# A nanobody against deoxyribose-phosphate aldolase, change by change

The surface this nanobody covers on deoxyribose-phosphate aldolase is a patchwork of helices, loops and short stretches of strand. It mixes lysines and other polar side chains with leucine, proline and phenylalanine.

Target sequence: MPIEKEVLKEIAKIIDHTNIRKDATEEDIKKTCREAKKYGFRGVCVNPQWVKLVKKELEGTDIKVVCLVDPPIGDSPHSKRIKICQKAKKDGTDNLDVVINIPDVKHERWEKILRDLKEICQVLPTKVIIGSGYLTDEEIVRASQIVKKAGAFCVKTATEKDPLEHRELKEKFYHLKLMREGAPGLLVKAAGGIRTLSDAKEAIKAGADIIGTSSGVEIIEENLKHKVQYETLNRQS

Starting nanobody: QVQLVESGGGLVQAGGSLRLSCAASGFSVSDYVMYWYRQAPGKEREWVAAIANDSKSTEYADSVKGRFTISRDNAKNTVYLQMNSLKPEDTAVYYCYVNLDDDYWGQGTQVTVSA

Backbone model:
């Protein structure tokens, strides 16, 4: 089946191209930025120490700088979380992708969670990662409600990799439905294990507005390989 | 007392433009992330745009990206939504919103886009 040029452009525009590896070098981050510019990705998502570099590399573009805050379970003290967010803003990030305090979710400390997230959401436009792979269906809905009440614009499934990653991608896409139920009107970001064009399409079909992936190039170039192969066959016929 | 007052709505033909204003009082818009939402008849209120207190960090719903621009004038304590290339599906009541110690909404301003 032929892949429309418009579909490729739409998929690229919703990808936050991600490099959050602990061993990433400056050259790795620069490469991530060059790839985002080449393919027209929505943004580049990195750990806090890389925000200033990414801001410089993306200067003059409309590509978003996105900062991952407090992975994997969001359990740092509020004062540390705020300091990280404020420094990322100073360094030039456009978005914060902050992890909800997952232990607090498990202990139903909803007012503490809300206070923390309200202050964070006042720093910059914020996506909140709920770590859906750790949560029950009921906890996903409730956490999403709190995310909306806190003033976030987006609720996000997981960081690049969920520590409970043995869960199937299909189940993670079902979590998007629950997140929309809990946070109607907010954007939903799918992340964790999205590696192929088929994965991206399934996430979109399941309701994702934004996709977080380290495999953005592979996703887009898989589609280009199919197009070239199709055009070759048509010429021969 | 926190108050948000929207203005600038009206009837416009498809392809036209409108500029909405949200005059704030009781707090300084320069300190907060400010939002526009909208609600079409029979539908849930949906987020449209956000602007950070640095006036540069903005986000938009996919349905309005490239057509709408959120901005602010901190000296006038006012937030704007410039709406270009309007479509009938943009017809809605548009609300200004801020999340302080509580949720604060304006009264809304009606935008109607005719075919």
């Amino acid at each position: 089946m032929p892949i429309e040029k418009e579909v490729l452009k739409e998929i690229a525009k919703i990808i936050d191209h991600t490099n959050i590896r602990k061993d990433a070098t400056e050259e790795d981050i620069k490469k991530t930025c060059r790839e985002a510019k080449k393919y027209g990705f929505r943004g580049v998502c990195v750990n806090p120490q890389w925000v200033k570099l990414v801001k410089k590399e993306l200067e003059g573009t409309d590509i978003k700088v996105v900062c991952l805050v407090d992975p994997p379970i969001g359990d740092s003290p509020h004062s540390k979380r705020i300091k990280i967010c404020q420094k990322a803003k100073k360094d030039g990030t456009d978005n914060l992708d902050v992890v909800i305090n997952i232990p607090d979710v498990k202990h139903e400390r909803w007012e503490k969670i809300l206070r923390d997230l309200k202050e964070i959401c006042q720093v910059l436009p914020t996506k909140v990662i709920i770590g859906s792979g750790y949560l029950t269906d009921e906890e996903i809905v409730r956490a999403s409600q709190i995310v909306k009440k806190a003033g976030a614009f987006c609720v996000k499934t997981a960081t690049e990799k969920d520590p409970l990653e043995h869960r199937e991608l299909k189940e993670k896409f079902y979590h998007l439905k629950l997140m929309r139920e809990g946070a109607p009107g907010l954007l939903v970001k799918a992340a964790g294990g999205i590696r192929t064009l088929s994965d991206a399409k399934e996430a979109i079909k399941a309701g994702a507005d934004i996709i977080g992936t380290s495999s953005g190039v592979e996703i887009i170039e898989e589609n280009l390989k199919h197009k070239v192969q199709y055009e070759t066959l048509n010429r021969q016929s | 007392q926190v108050q948000l007052v929207e203005s600038g709505g009206g009837l416009v033909q498809a392809g036209g433009s409108l500029r909405l204003s949200c005059a704030a009082s009781g707090f300084s818009v320069s300190d907060y992330v400010m939002y526009w939402y909208r609600q079409a008849p029979g539908k849930e209120r949906e987020w449209v745009a956000a602007i950070a207190n640095d006036s540069k960090s903005t986000e938009y719903a996919d349905s309005v990206k490239g057509r709408f621009t959120i901005s602010r004038d901190n000296a006038k304590n006012t937030v704007y939504l410039q709406m270009n290339s309007l479509k009938p599906e943009d017809t809605a009541v548009y609300y200004c919103y801020v999340n302080l110690d509580d949720d604060y909404w304006g009264q809304g301003t009606q935008v109607t886009v005719s075919a």

Numbering runs sequentially along each chain, with no antibody scheme. All structures and outcomes here are computational predictions, and none has been confirmed by experiment. Each trial changes the nanobody in the reference, meaning the best design so far.

## The CDR loops around target Gln122 and Pro125

Trial 1 changes tyrosine 32 to leucine, alanine 52 to tryptophan and asparagine 53 to isoleucine. Tyr32 rests against target Gln122, Ala52 against target Pro125, and Asn53 hydrogen-bonds to target Lys89. From what the model says, the trio likely diminishes binding sharply. No reliable pose emerges, perhaps because tryptophan crowds the proline and isoleucine cannot keep the hydrogen bond.

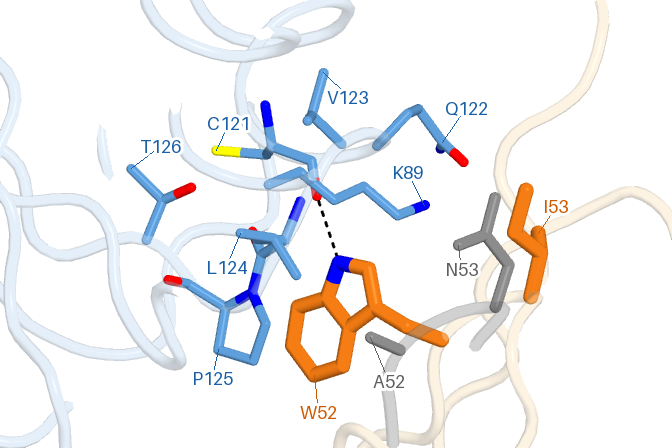
Alanine 52 to tryptophan and asparagine 53 to isoleucine near target Lys89 and Pro125, with old side chains gray, new ones orange and target residues blue. These views use one predicted model apiece and draw its polar contacts as dashes; the discussion ignores those that don't recur across predictions.

Trial 2 changes valine 33 to serine, serine 57 to histidine and asparagine 99 to tyrosine. Val33 lies against target Gln122 and Leu124, and Ser57 against target Pro125. Asn99 touches target Lys118 and hydrogen-bonds with target Gln122, Lys149 and Ala150. Predicted binding after these changes: much reduced, tentatively. The placement becomes uncertain, and tyrosine may be too large for the asparagine's polar niche.

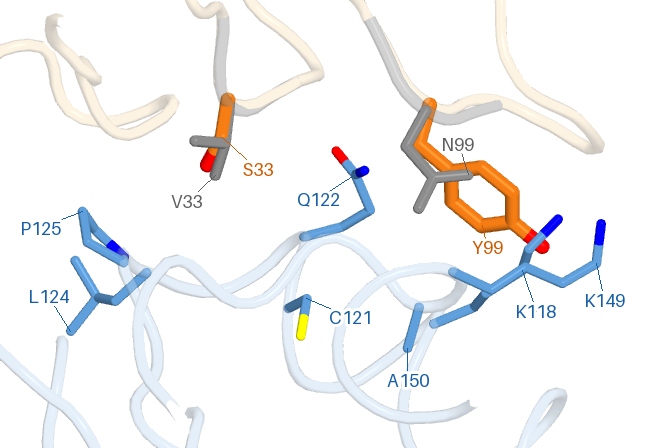
Asparagine 99 to tyrosine and valine 33 to serine, overlaid on the reference pose near target Lys118, Gln122 and Leu124.

Trial 3 changes serine 57 to phenylalanine, threonine 58 to isoleucine and aspartate 101 to serine. Ser57 touches target Pro125, while the backbones of Thr58 and Asp101 bond to target Lys64 and Lys118, respectively. Following these changes, the modelled complex shows severely impaired binding and no dependable arrangement. Backbone bonds can survive substitution, so bulk at 57 is a plausible suspect.

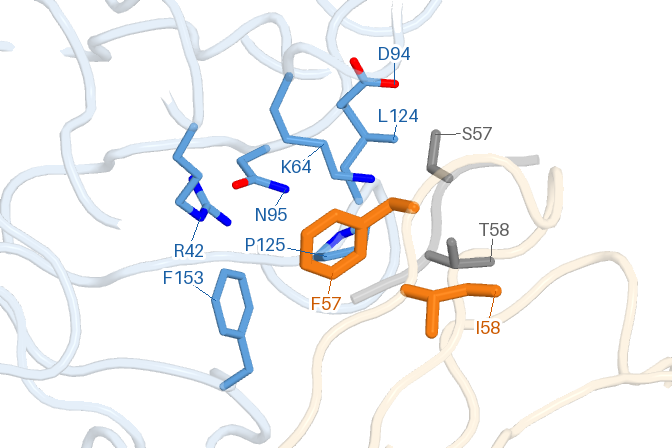
Serine 57 to phenylalanine and threonine 58 to isoleucine near target Lys64, Asp94 and Pro125.

Trial 4 changes aspartate 31 to glutamine and valine 33 to tyrosine. Asp31 only grazes target Gln122, whereas Val33 sits against it and bonds to it through the backbone. Here's the takeaway: predicted binding deteriorates badly. The model cannot place this variant with confidence, possibly because the ring overfills the valine's space.

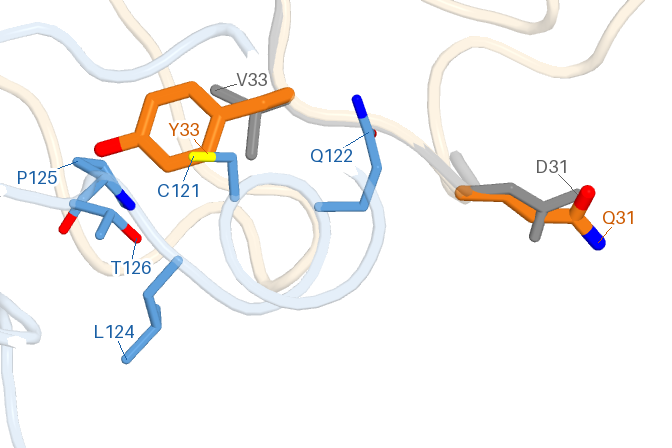
Valine 33 to tyrosine and aspartate 31 to glutamine, overlaid on the reference pose near target Gln122 and Leu124.

Trial 5 changes valine 33 to leucine, tyrosine 35 to asparagine and aspartate 101 to tryptophan. Val33 touches target Gln122 and Leu124, Tyr35 bonds to the backbone of target Gly151, and Asp101 to target Lys118. Introducing these is expected to leave binding about the same, so the reference stays. Leu33 keeps the valine's contacts and adds target Pro125, Asn35 loses steady contact, and Trp101 keeps the backbone bond while reaching target Arg115. A larger aliphatic residue seems tolerated at 33, though gains and losses may cancel.

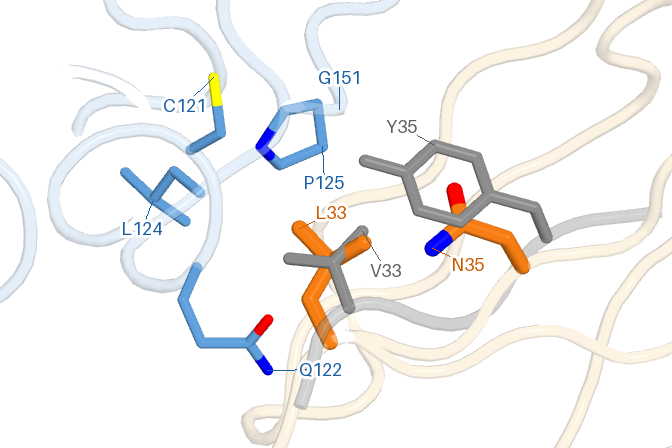
Valine 33 to leucine and tyrosine 35 to asparagine near target Leu124, Pro125 and Gly151.

Trial 6 changes only valine 33 to glycine, removing the side chain that meets target Gln122 and Leu124. From what the model says, this likely diminishes binding greatly. No trustworthy pose remains, which suggests that the valine's nonpolar contact, or its restraint on the backbone, is important.

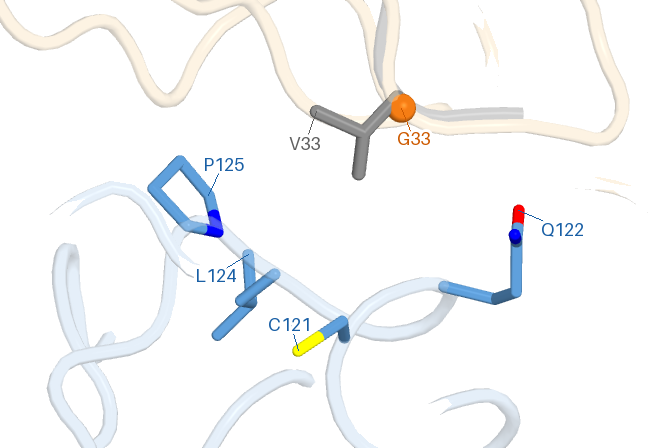
Valine 33 to glycine near target Gln122 and Leu124.

Trial 7 changes alanine 52 to valine and asparagine 53 to tyrosine, at the contacts with target Pro125 and Lys89. Computed binding after this pair: strongly reduced, tentatively. The docking is uncertain. As in trial 1, both positions grow, so crowding and loss of the asparagine's bond are both candidates.

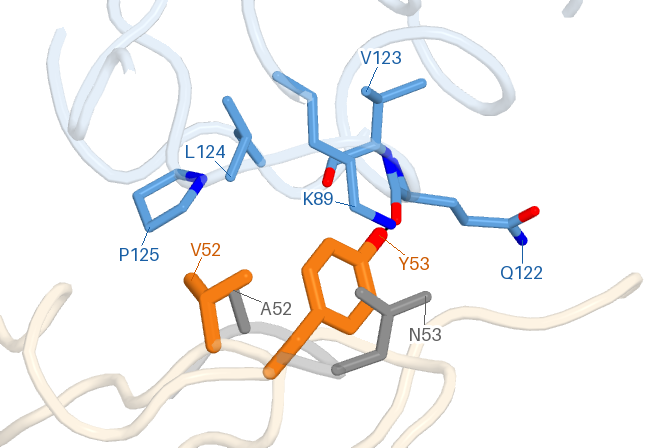
Asparagine 53 to tyrosine and alanine 52 to valine near target Lys89 and Pro125.

Trial 8 changes valine 33 to asparagine and serine 55 to glycine. Val33 meets target Gln122 and Leu124, while Ser55 has no lasting contact. Following these changes, the predicted complex shows greatly impaired binding, without a settled pose. A polar amide may suit the target leucine poorly, although glycine could also loosen CDR2.

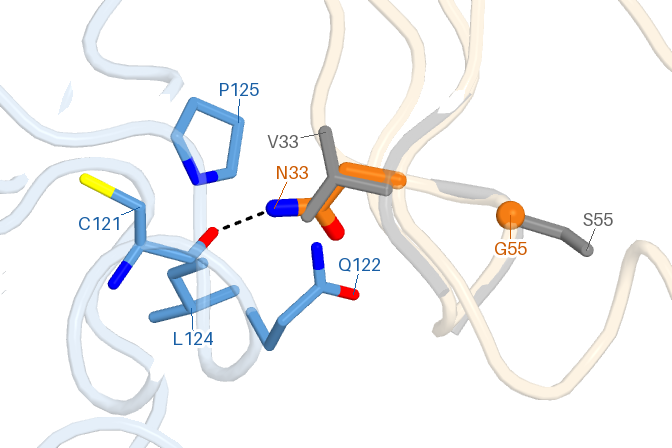
Valine 33 to asparagine and serine 55 to glycine, with target Gln122, Leu124 and Pro125.

Trial 9 pairs valine 33 to asparagine with alanine 52 to serine, replacing side chains that touch target Leu124 and Pro125. The takeaway: predicted binding deteriorates, though less than in trial 8. The pose is again unreliable, consistent with a need for nonpolar contact at 33.

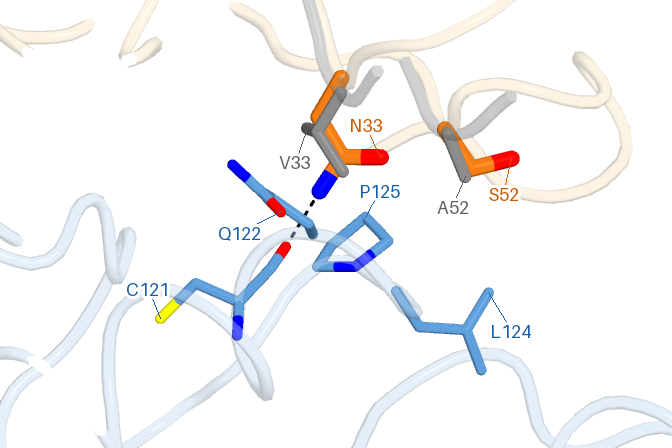
Valine 33 to asparagine and alanine 52 to serine near target Leu124 and Pro125.

Trial 10 repeats valine 33 to asparagine and alanine 52 to serine, adding leucine 100 to lysine. Leu100 just brushes target Lys118. Introducing all three is predicted to lower binding steeply. There is no credible pose to inspect, but a positive charge near that target lysine might add repulsion.

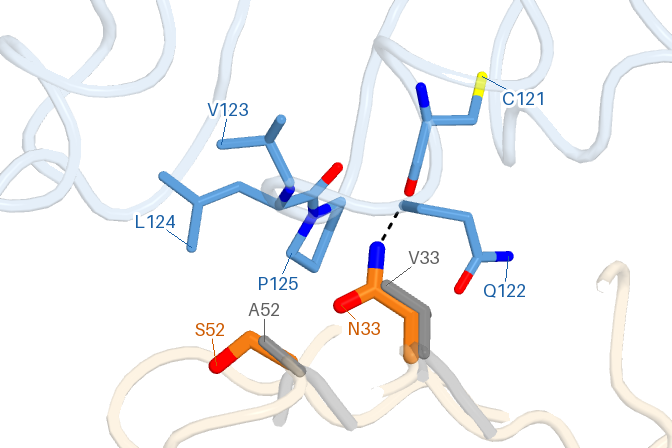
Valine 33 to asparagine and alanine 52 to serine beside target Cys121 through Pro125.

Trial 11 isolates alanine 52 to serine, where the alanine rests on target Pro125. From what the model says, this likely enhances binding greatly, and it becomes the reference. Ser52 itself only skims target Leu124 and Pro125. Elsewhere, binder Ser57 gains contact and a hydrogen bond with target Asp94, and binder Glu46 meets target Gly185. The small polar residue may let the nanobody seat better, which points to Asn33 as the liability in trial 9.

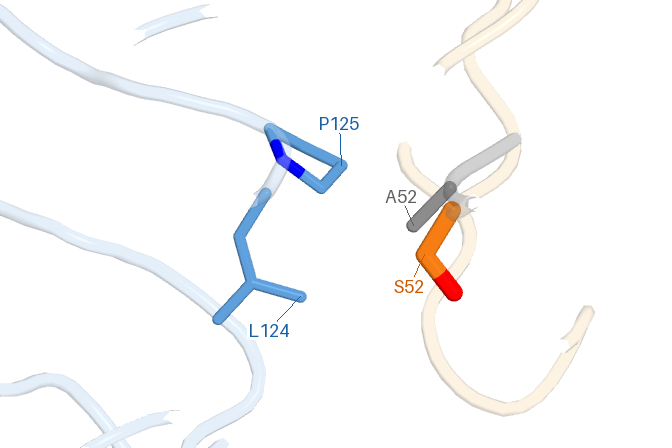
Alanine 52 to serine near target Leu124 and Pro125.

## CDR1 and CDR3 along the target helix

Trial 12 changes tyrosine 32 to phenylalanine and asparagine 99 to aspartate. Tyr32 leans on target Gln122, while Asn99 touches target Lys118 and bonds to target Gln122 and the backbone of target Ala150. Predicted binding after these changes: much reduced, tentatively. The model finds no convincing placement. Aspartate cannot donate a side-chain hydrogen bond to a backbone carbonyl, a plausible cause, though the lost tyrosine hydroxyl may also matter.

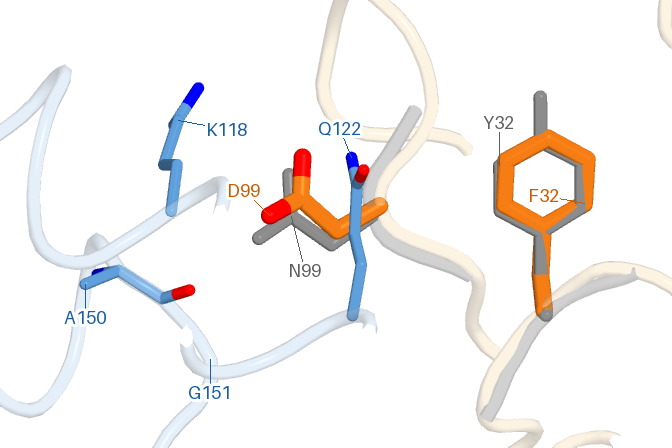
Asparagine 99 to aspartate and tyrosine 32 to phenylalanine, overlaid on the reference pose near target Lys118, Gln122 and Ala150.

Trial 13 changes tyrosine 32 to lysine alone, replacing the ring beside target Gln122. Following this change, the modelled complex shows impaired binding. Lys32 still lies against the same glutamine, so the contacts do not explain the drop.

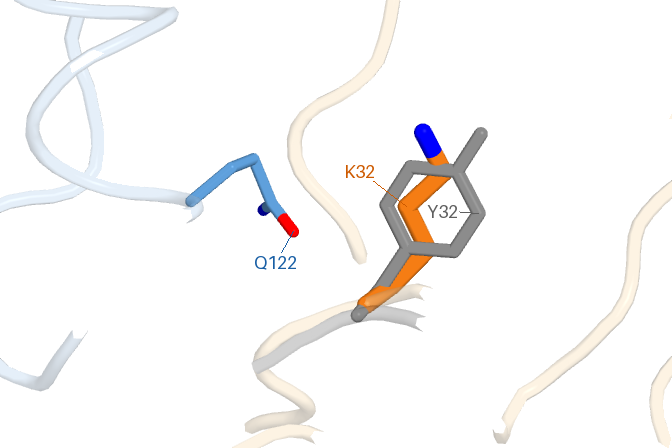
Tyrosine 32 to lysine beside target Gln122.

Trial 14 combines valine 29 to isoleucine, tyrosine 32 to lysine and aspartate 101 to asparagine. Val29 has no steady contact, Tyr32 touches target Gln122, and Asp101 now only grazes target Lys118. Here's the takeaway: predicted binding improves, and all three changes enter the reference.

Asn101 hydrogen-bonds to target Gln122, Lys32 hardly reaches it, and Ile29 stays out of contact. Binder Asn99 gains a bond to the backbone of target Lys118, while binder Glu44 and Glu46 lose their contacts and Ser57 loses a bond to target Asp94. Since Lys32 alone is unfavorable, Asn101 or Ile29 presumably compensates.

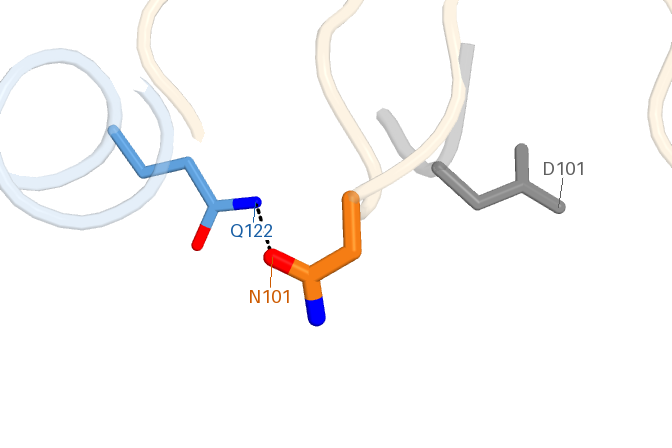
Aspartate 101 to asparagine beside target Gln122.

## The target strands and neighboring loops

Trial 15 changes serine 57 to arginine, glutamate 59 to proline and asparagine 99 to leucine. Ser57 contacts target Asp94 and Pro125, and Asn99 bonds to target Lys118 and Gln122. Glu59 forms salt bridges with target Arg42 and Lys64, bonds to target Asn95 and touches target Phe153. Introducing these changes is expected to lower binding drastically. No pose is well supported, probably because so much polar pairing disappears at once.

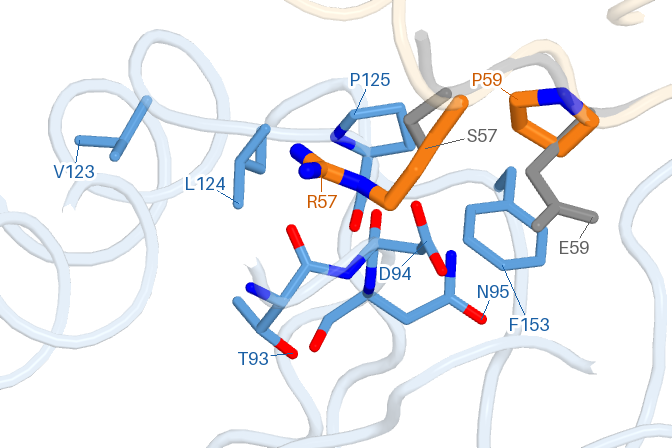
Serine 57 to arginine and glutamate 59 to proline, overlaid on the reference pose near target Asp94, Asn95 and Phe153.

Trial 16 changes tyrosine 35 to threonine and leucine 100 to glycine. Tyr35 bonds to the backbones of target Cys121 and Gly151, while Leu100 lightly brushes target Gln122. From what the model says, the pair likely enhances binding, and both are kept.

Thr35 makes no steady contact, but the Gly100 backbone bonds to target Lys118. In the binder framework, Glu44 and Glu46 regain target Pro184 and Gly185, and Trp47 forms a backbone-to-backbone bond with that glycine. Binder Ser57 and Asn99 each lose a bond to the target backbone. Smaller side chains may let the framework settle closer, though neither change is tested alone.

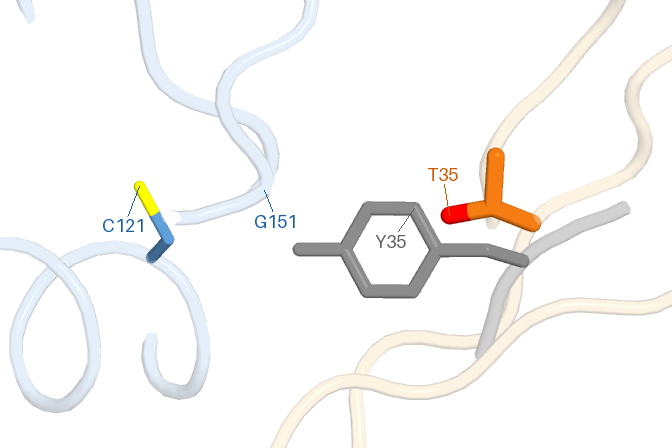
Tyrosine 35 to threonine near target Cys121 and Gly151.

## The whole interface

The design from trial 16 is the overall best, with predicted binding far better than the start. It carries Ile29, Lys32, Thr35, Ser52, Gly100 and Asn101.

Final nanobody: QVQLVESGGGLVQAGGSLRLSCAASGFSISDKVMTWYRQAPGKEREWVAAISNDSKSTEYADSVKGRFTISRDNAKNTVYLQMNSLKPEDTAVYYCYVNGNDDYWGQGTQVTVSA

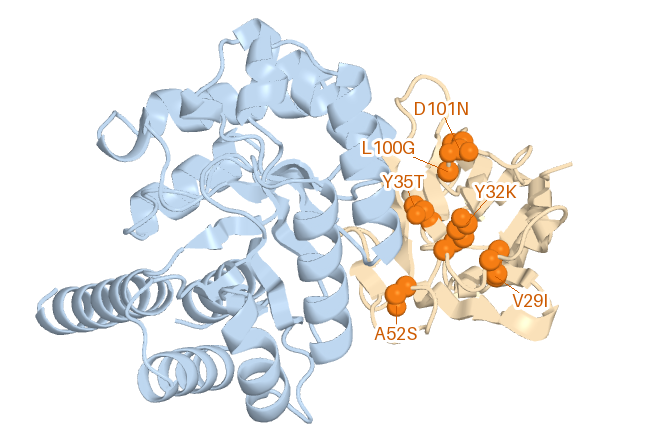
The final complex, with the target pale blue, the binder pale orange and side chains that differ from the start as orange spheres.

The predictions favor an aliphatic residue at binder position 33, valine or possibly leucine, against target Gln122 and Leu124. They favor serine at 52, the only gain traced to a single change. Around these, the best model keeps polar partners: Asn53 for target Lys89, Ser57 for target Asp94, Glu59 for target Arg42 and Lys64, and Asn99 for target Gln122 and Ala150. Binder Trp47 covers target Phe153 and Leu187, while the binder's Gly100 backbone and Asp103 carboxylate hold target Lys118. Positions 35 and 101 appear more forgiving.

The predictions argue against glycine at 33. With less certainty, because the changes come in groups, they also disfavor polar or aromatic residues at 33, larger side chains at 52, 53 and 57, and giving up Glu59 or Asn99.